The target is an SCP domain-containing protein from Bacillota. Its site combines an exposed strand edge with neighbouring helices and loops, and the binder is a nanobody.

Target sequence: MAELVNAERLAAGLQPLRLDPGLSRVARLKSRDFVTGGYFGHESPTYGSPFEMMKQFGFTYRMAGENIALGHRTPEQVHEAWMNSPGHRSNILNPDFDTIGVGYYEYGWTQMFIQSR

Starting nanobody: QVQLQESGGGLVQAGGSLRLSCAASGNLSSFYDMGWYRQAPGKEREFVASITWSGRTLYADSVKGRFTISRDNAKNTVYLQMNSLKPEDTAVYYCAVMLPIIGSDAIERVYWGQGTQVTVSS

Co-folded model of the target and the binder:
Amino acid sequence: MAELVNAERLAAGLQPLRLDPGLSRVARLKSRDFVTGGYFGHESPTYGSPFEMMKQFGFTYRMAGENIALGHRTPEQVHEAWMNSPGHRSNILNPDFDTIGVGYYEYGWTQMFIQSR
Amino acid sequence: QVQLQESGGGLVQAGGSLRLSCAASGNLSSFYDMGWYRQAPGKEREFVASITWSGRTLYADSVKGRFTISRDNAKNTVYLQMNSLKPEDTAVYYCAVMLPIIGSDAIERVYWGQGTQVTVSS
């Protein structure tokens, strides 16, 4: 998934995002949260907003973003769906982000983006 | 452009209290969140507390039960009441405004104040 994002960014003339293992752990927790919790949305009953969740897990940023999806079977399918959605595409192609975390749990897909500097 | 004016820092003995204030002005959206971060010498900036426009609060574990965040939406001002202060709370405290947009894509931009020094002597 991170490779697909960075291929898209390179094609658009943008710098690649650094894949952060810690942020990826948070992204996977988000996917698990909405899959096991029977909801689909940015607001978690357990963790609050994605931004509250990132703060709780120790991330400091100038900007942050989140893309989520549910039901796609492959990274390629979810990437295509996000790129065909103007809001999700805008996060993937945002020139201000420098870091990405990626998470998967049982057809739940999460991308978390930050501008760390 | 968002401007942040912090006040209330200073020197206090352990066990004491301080109240920080921060007023935001400039190009603010209709709904925004506010918060406090801190940075001790040689450490990375860390989250302390946040409060949403509607009043939902979040605290770092290290300050729960001792610090209280509040806001006055009419004044675009956030407060941090710091009680039972410890030497470990010594840091520069930064006010933050968070402009979140949540929809099919979620994004948040953070604006930082210049910081105010809090020093807790033993």
């Amino acid at each position: 998934m991170a490779e697909l994002v960075n291929a898209e960014r390179l094609a658009a003339g943008l710098q690649p995002l650094r894949l952060d293992p810690g942020l990826s752990r948070v992204a996977r927790l988000k996917s698990r949260d909405f899959v096991t919790g029977g909801y689909f949305g940015h607001e978690s009953p357990t963790y609050g907003s994605p931004f509250e969740m990132m703060k709780q897990f120790g991330f400091t940023y100038r900007m942050a973003g989140e893309n989520i999806a549910l039901g796609h079977r492959t990274p390629e399918q979810v990437h295509e769906a996000w790129m065909n959605s103007p809001g999700h595409r805008s996060n993937i192609l945002n020139p201000d982000f420098d870091t990405i975390g990626v998470g998967y749990y049982e057809y739940g897909w999460t991308q978390m983006f930050i501008q760390s500097r | 452009q968002v401007q942040l004016q912090e006040s209330g820092g200073g020197l206090v003995q352990a066990g004491g209290s301080l109240r920080l204030s921060c007023a935001a002005s400039g190009n603010l959206s209709s709904f925004y969140d506010m918060g406090w971060y801190r940075q001790a010498p040689g450490k990375e900036r860390e989250f302390v507390a946040s409060i949403t426009w509607s009043g939902r609060t979040l605290y770092a574990d290290s300050v729960k039960g001792r610090f209280t965040i509040s806001r006055d939406n009419a004044k675009n001002t956030v407060y941090l009441q710091m009680n039972s202060l410890k030497p470990e709370d010594t840091a520069v405290y930064y006010c933050a405004v968070m402009l979140p947009i949540i929809g099919s894509d979620a994004i948040e931009r953070v604006y930082w104040g210049q910081g105010t020094q809090v020093t807790v002597s033993s």

Numbering is sequential along each chain, not by an antibody scheme. At the start, CDR3 runs along target R62 to E66, with CDR2 and framework residues touching nearby. All structures and outcomes are predictions, and none has been tested by experiment. Each candidate modifies the current lead, initially the starting nanobody, and is compared with it.

## Candidate 1

G103M, in CDR3, makes the modelled interaction much weaker. The glycine backbone hydrogen-bonds to target H42, whereas the methionine variant cannot be placed reliably. The loop may need a conformation that glycine adopts more easily.

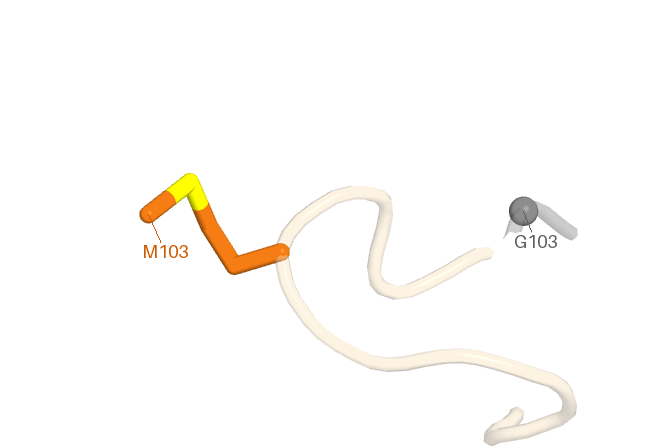
G103M laid onto the earlier pose, old side chain gray and new orange, with no target residue (otherwise blue) near enough to draw. Throughout, dashed lines are the polar contacts of just the one model drawn; a bond that most other predictions lack is treated as absent in the text.

## Candidate 2

With I107M in CDR3, the modelled interaction is about the same, so isoleucine stays. Methionine keeps the packing against target M63 and F97 and also reaches N91. Binder D105 gains hydrogen bonds while binder P100 and I102 lose packing, changes that may cancel out.

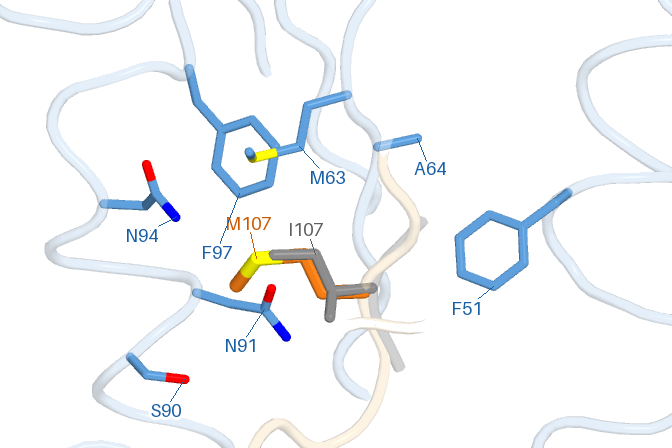
I107M with target M63, N91 and F97.

## Candidate 3

The CDR3 substitution E108V leaves the modelled interaction far weaker. Glutamate forms a salt bridge with target K55, hydrogen-bonds to Y61, rests against F51 and pairs its backbone with A64. Valine yields no dependable pose, plausibly because its short, nonpolar side chain can replace neither polar side-chain contact.

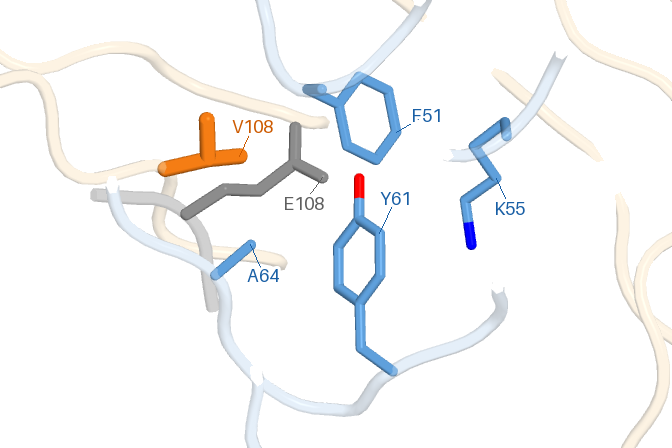
E108V with target F51, K55, Y61 and A64.

## Candidate 4

L58H, in CDR2, weakens the modelled interaction. Leucine lies against target E52; histidine keeps that contact and adds a hydrogen bond, and binder T52 now touches the same glutamate. These gains do not explain the decline.

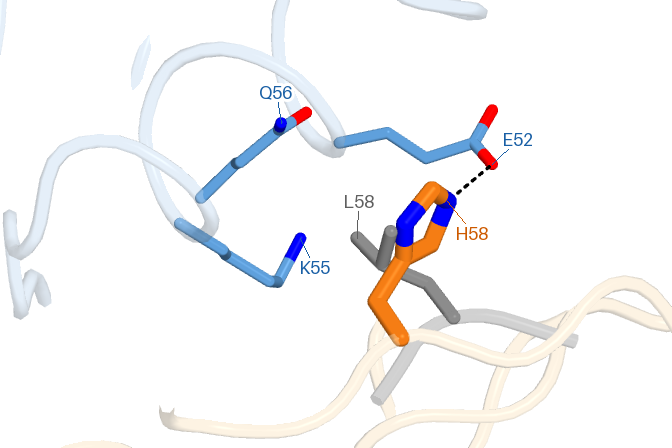
L58H with target E52, K55 and Q56.

## Candidate 5

With S50G+L58Y+A106E+R109Q, spanning CDR2 and CDR3, the modelled interaction gets much weaker, and no reliable pose emerges. In the current lead, binder S50 and R109 only graze the target, and L58 meets target E52. Binder A106 nestles against target H42 and F51 while pairing its backbone with E66. Glutamate may be too large and charged there, though its effect is not isolated.

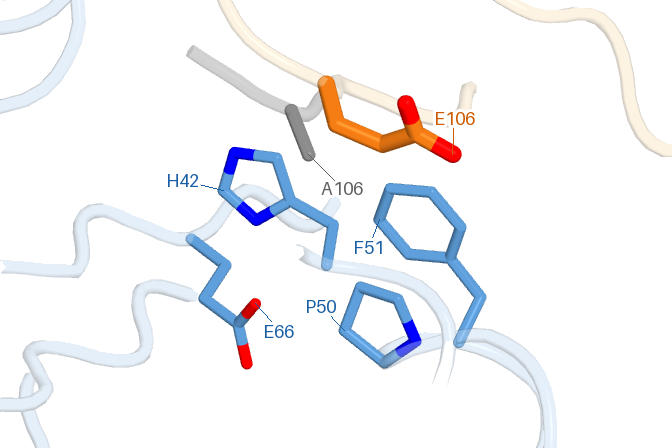
A106E with target H42, P50, F51 and E66.

## Candidate 6

I102L+I107P+E108R+R109K, all in CDR3, greatly weakens the modelled interaction and leaves the binder's placement uncertain. Arginine puts a positive charge where glutamate pairs with target K55. Proline, replacing an isoleucine that touches target M63 and F97, could distort the adjacent backbone pairing. Either might contribute.

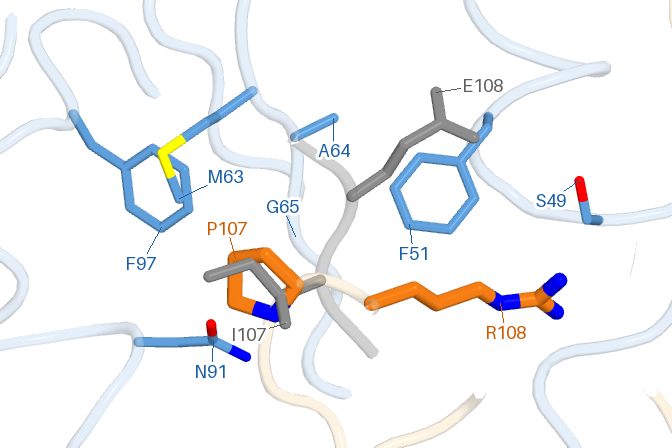
E108R and I107P with target F51, M63, A64 and F97.

## Candidate 7

D105N, in CDR3, makes the modelled interaction stronger and becomes the current lead. Aspartate simply rests against target G87 and H88. Asparagine keeps those contacts and adds hydrogen bonds to the target's G87 backbone and to N91. Its amide can donate hydrogen bonds, which probably suits this helix better than a carboxylate does.

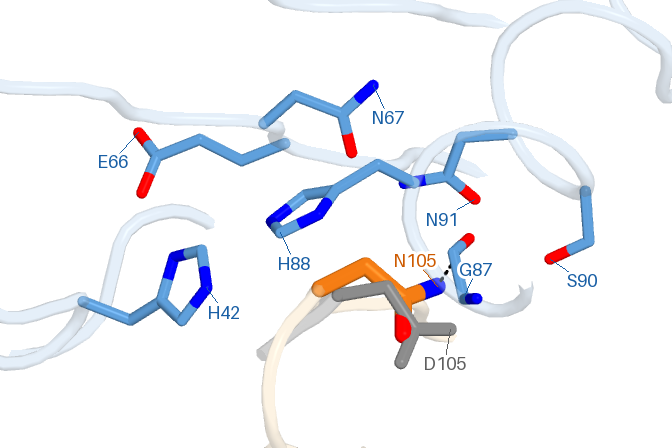
D105N with target G87, H88 and N91.

## Candidate 8

After L58N+G103T+E108Y+V110I, in CDR2 and CDR3, the modelled interaction is far weaker, without a trustworthy pose. The set removes both the flexible binder G103 and the salt bridge to target K55. Single substitutions at 103 and 108 are each damaging, making these the likeliest causes.

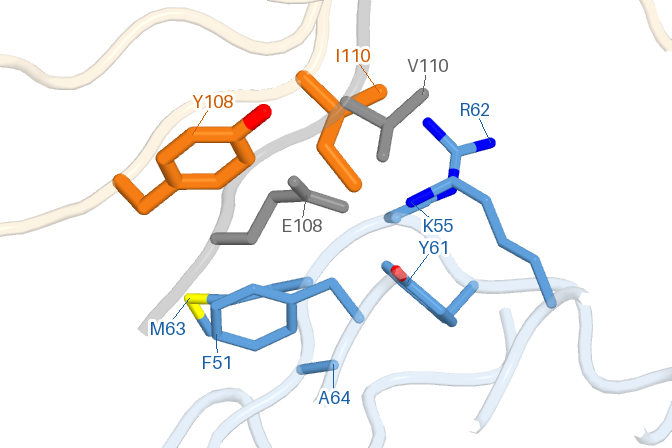
E108Y and V110I laid onto the earlier pose, with target F51, K55, Y61 and R62.

## Candidate 9

P100A, in CDR3, leaves the modelled interaction essentially unchanged, and the current lead stands. Alanine touches target F51 as proline does, suggesting that this contact does not need the ring.

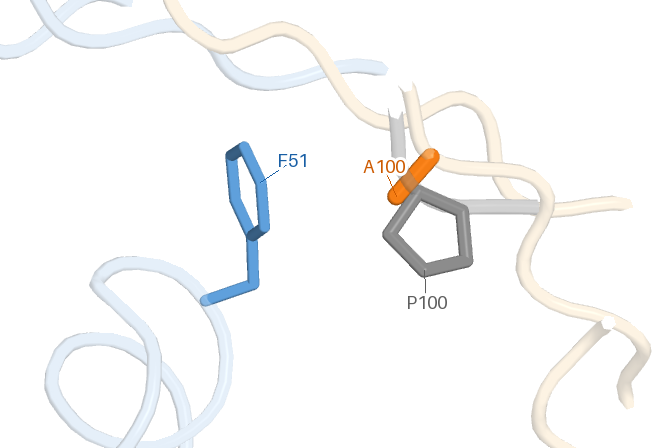
P100A with target F51.

## Candidate 10

Combining D33S+S104G+I107V+V110I gives a weaker modelled interaction. Position 33, in CDR1, has no steady contact either way. In CDR3, G104 loses the backbone hydrogen bonds to target H42 and H88, the shorter V107 no longer reaches target F97, and I110 keeps valine's contacts. Binder P100, I102 and N105 also shed packing, suggesting a generally looser loop.

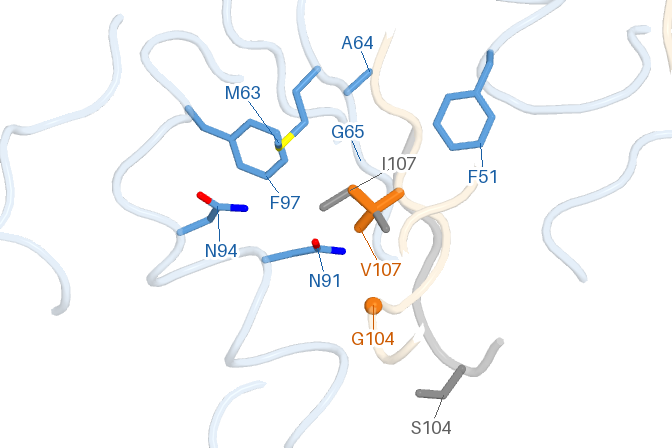
I107V and S104G with target M63, N91 and F97.

## Candidate 11

I102Q+S104L+R109I+V110F, within CDR3, makes the modelled interaction much weaker, with no credible pose. The original residues contact target H42, H88, M63, Y61 and R62. Added bulk at 104 and 110 could disrupt their backbone hydrogen bonds, but the four effects cannot be separated.

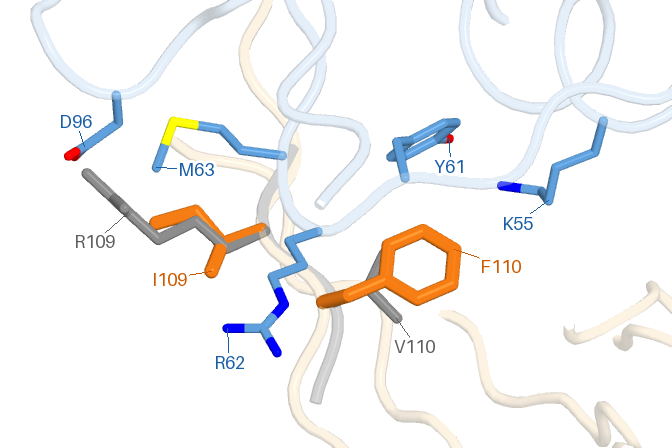
V110F and R109I with target Y61, R62 and M63.

## Candidate 12

With S104G alone, the modelled interaction gets weaker. The backbone hydrogen bonds to target H42 and H88 again disappear. Glycine has the backbone atoms to make them, so the loss may reflect extra flexibility in this version of the loop.

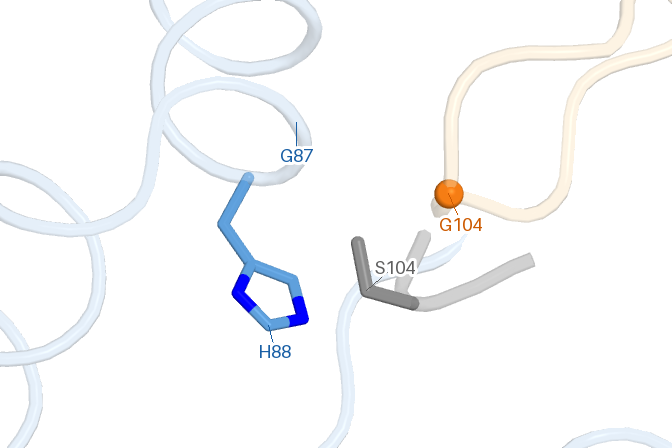
S104G with target G87 and H88.

## Candidate 13

The CDR3 set P100K+I107R+E108L+R109E produces a far weaker modelled interaction and no settled placement. It puts charges where nonpolar residues meet target F51, M63 and F97, and removes the salt bridge to target K55. Both kinds of change probably suit this surface poorly.

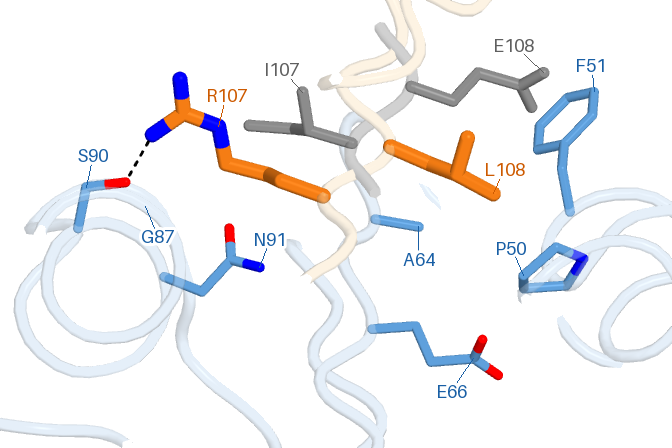
I107R and E108L with target F51, A64, E66 and N91.

## Candidate 14

R56D, in CDR2, sharply weakens the modelled interaction. Arginine forms salt bridges with target E43 and E52, whereas aspartate holds no steady contact, presumably because those glutamates repel it. Binder framework residue W112 also loses its packing against target Y61 and R62.

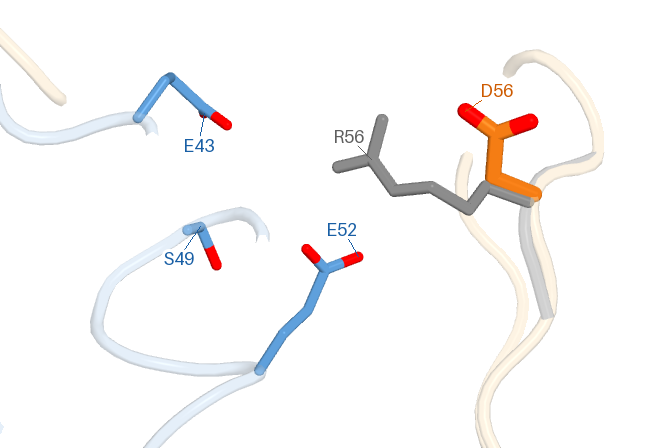
R56D with target E43, S49 and E52.

## Candidate 15

With S29P+P100A+S104G+V110I, the modelled interaction gets stronger, and all four join D105N in the current lead. Position 29, in CDR1, stays clear of the target, while A100 and I110 keep their predecessors' contacts. This time G104 retains the hydrogen bonds to target H42 and H88, so its effect appears to depend on context. Binder N105 loses its contacts with target N91. The contacts do not explain the gain, and no single substitution can be credited.

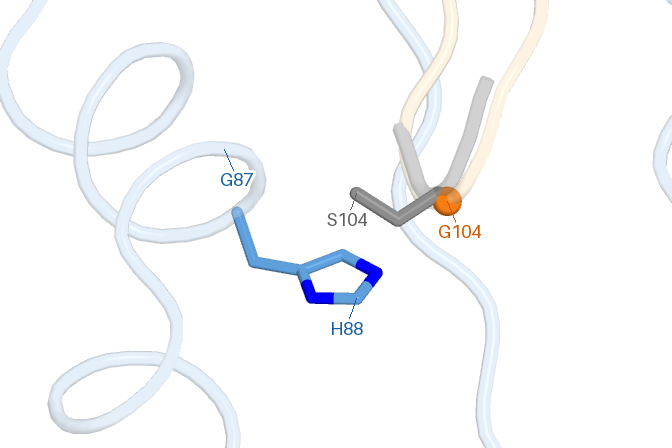
S104G with target G87 and H88.

## Candidate 16

R56K+N105S+A106N+E108S, across CDR2 and CDR3, leaves the modelled interaction much weaker and the pose unresolved. Lysine preserves the charge facing target E52, but serine at 108 cannot form the salt bridge to target K55. The substitutions at 105 and 106 may also disturb the fit against target G87, H88 and H42.

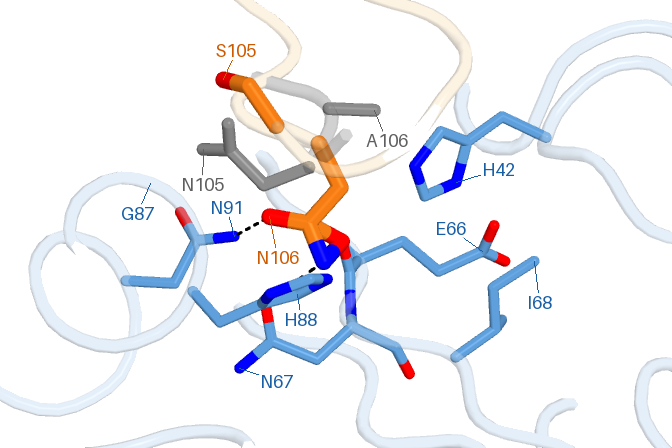
A106N and N105S with target H42, E66, G87, H88 and N91.

## Candidate 17

F31N, in CDR1, strengthens the modelled interaction and is carried forward. It swaps an aromatic ring for a small polar amide, but neither steadily touches the target, so the contacts offer no explanation.

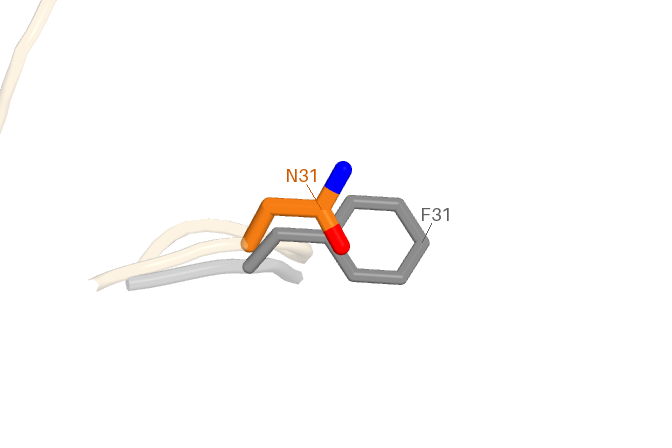
F31N, with no target residue near enough to draw.

## What the predictions favor

The best design carries S29P+F31N+P100A+S104G+D105N+V110I. Its interface is confidently predicted, and its modelled interaction is far stronger than the starting nanobody's.

Final nanobody: QVQLQESGGGLVQAGGSLRLSCAASGNLPSNYDMGWYRQAPGKEREFVASITWSGRTLYADSVKGRFTISRDNAKNTVYLQMNSLKPEDTAVYYCAVMLAIIGGNAIERIYWGQGTQVTVSS

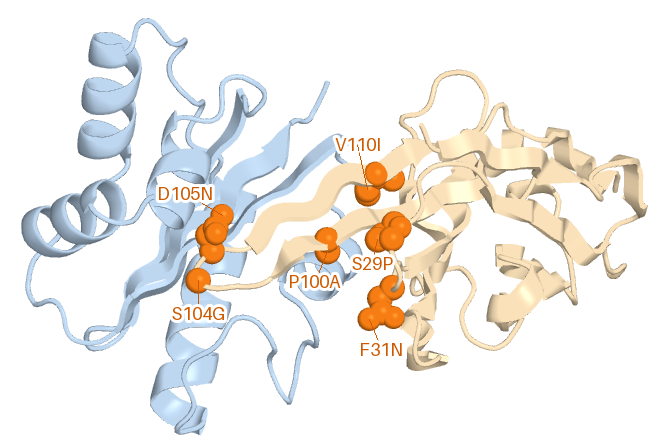
The final complex, target pale blue and binder pale orange, with side chains that differ from the start as orange spheres.

The predictions favor a CDR3 whose backbone at 106, 108 and 110 pairs with target E66, A64 and R62. The best design keeps a small alanine at 106, with nonpolar side chains at 100 and 102 against target F51, at 107 against target M63 and at 110 against target Y61. Leucine is preferred to histidine at 58.

They also favor complementary charges: glutamate at binder 108 for target K55, and arginine at binder 56 for target E43 and E52. At binder 105, a neutral amide beside target G87 fares better than an acid.

The changes to avoid, by these predictions, are removing the acid at 108, reversing the charge at 56 and putting bulk in place of G103. Glycine at 104 is unfavorable alone and acceptable only in some combinations.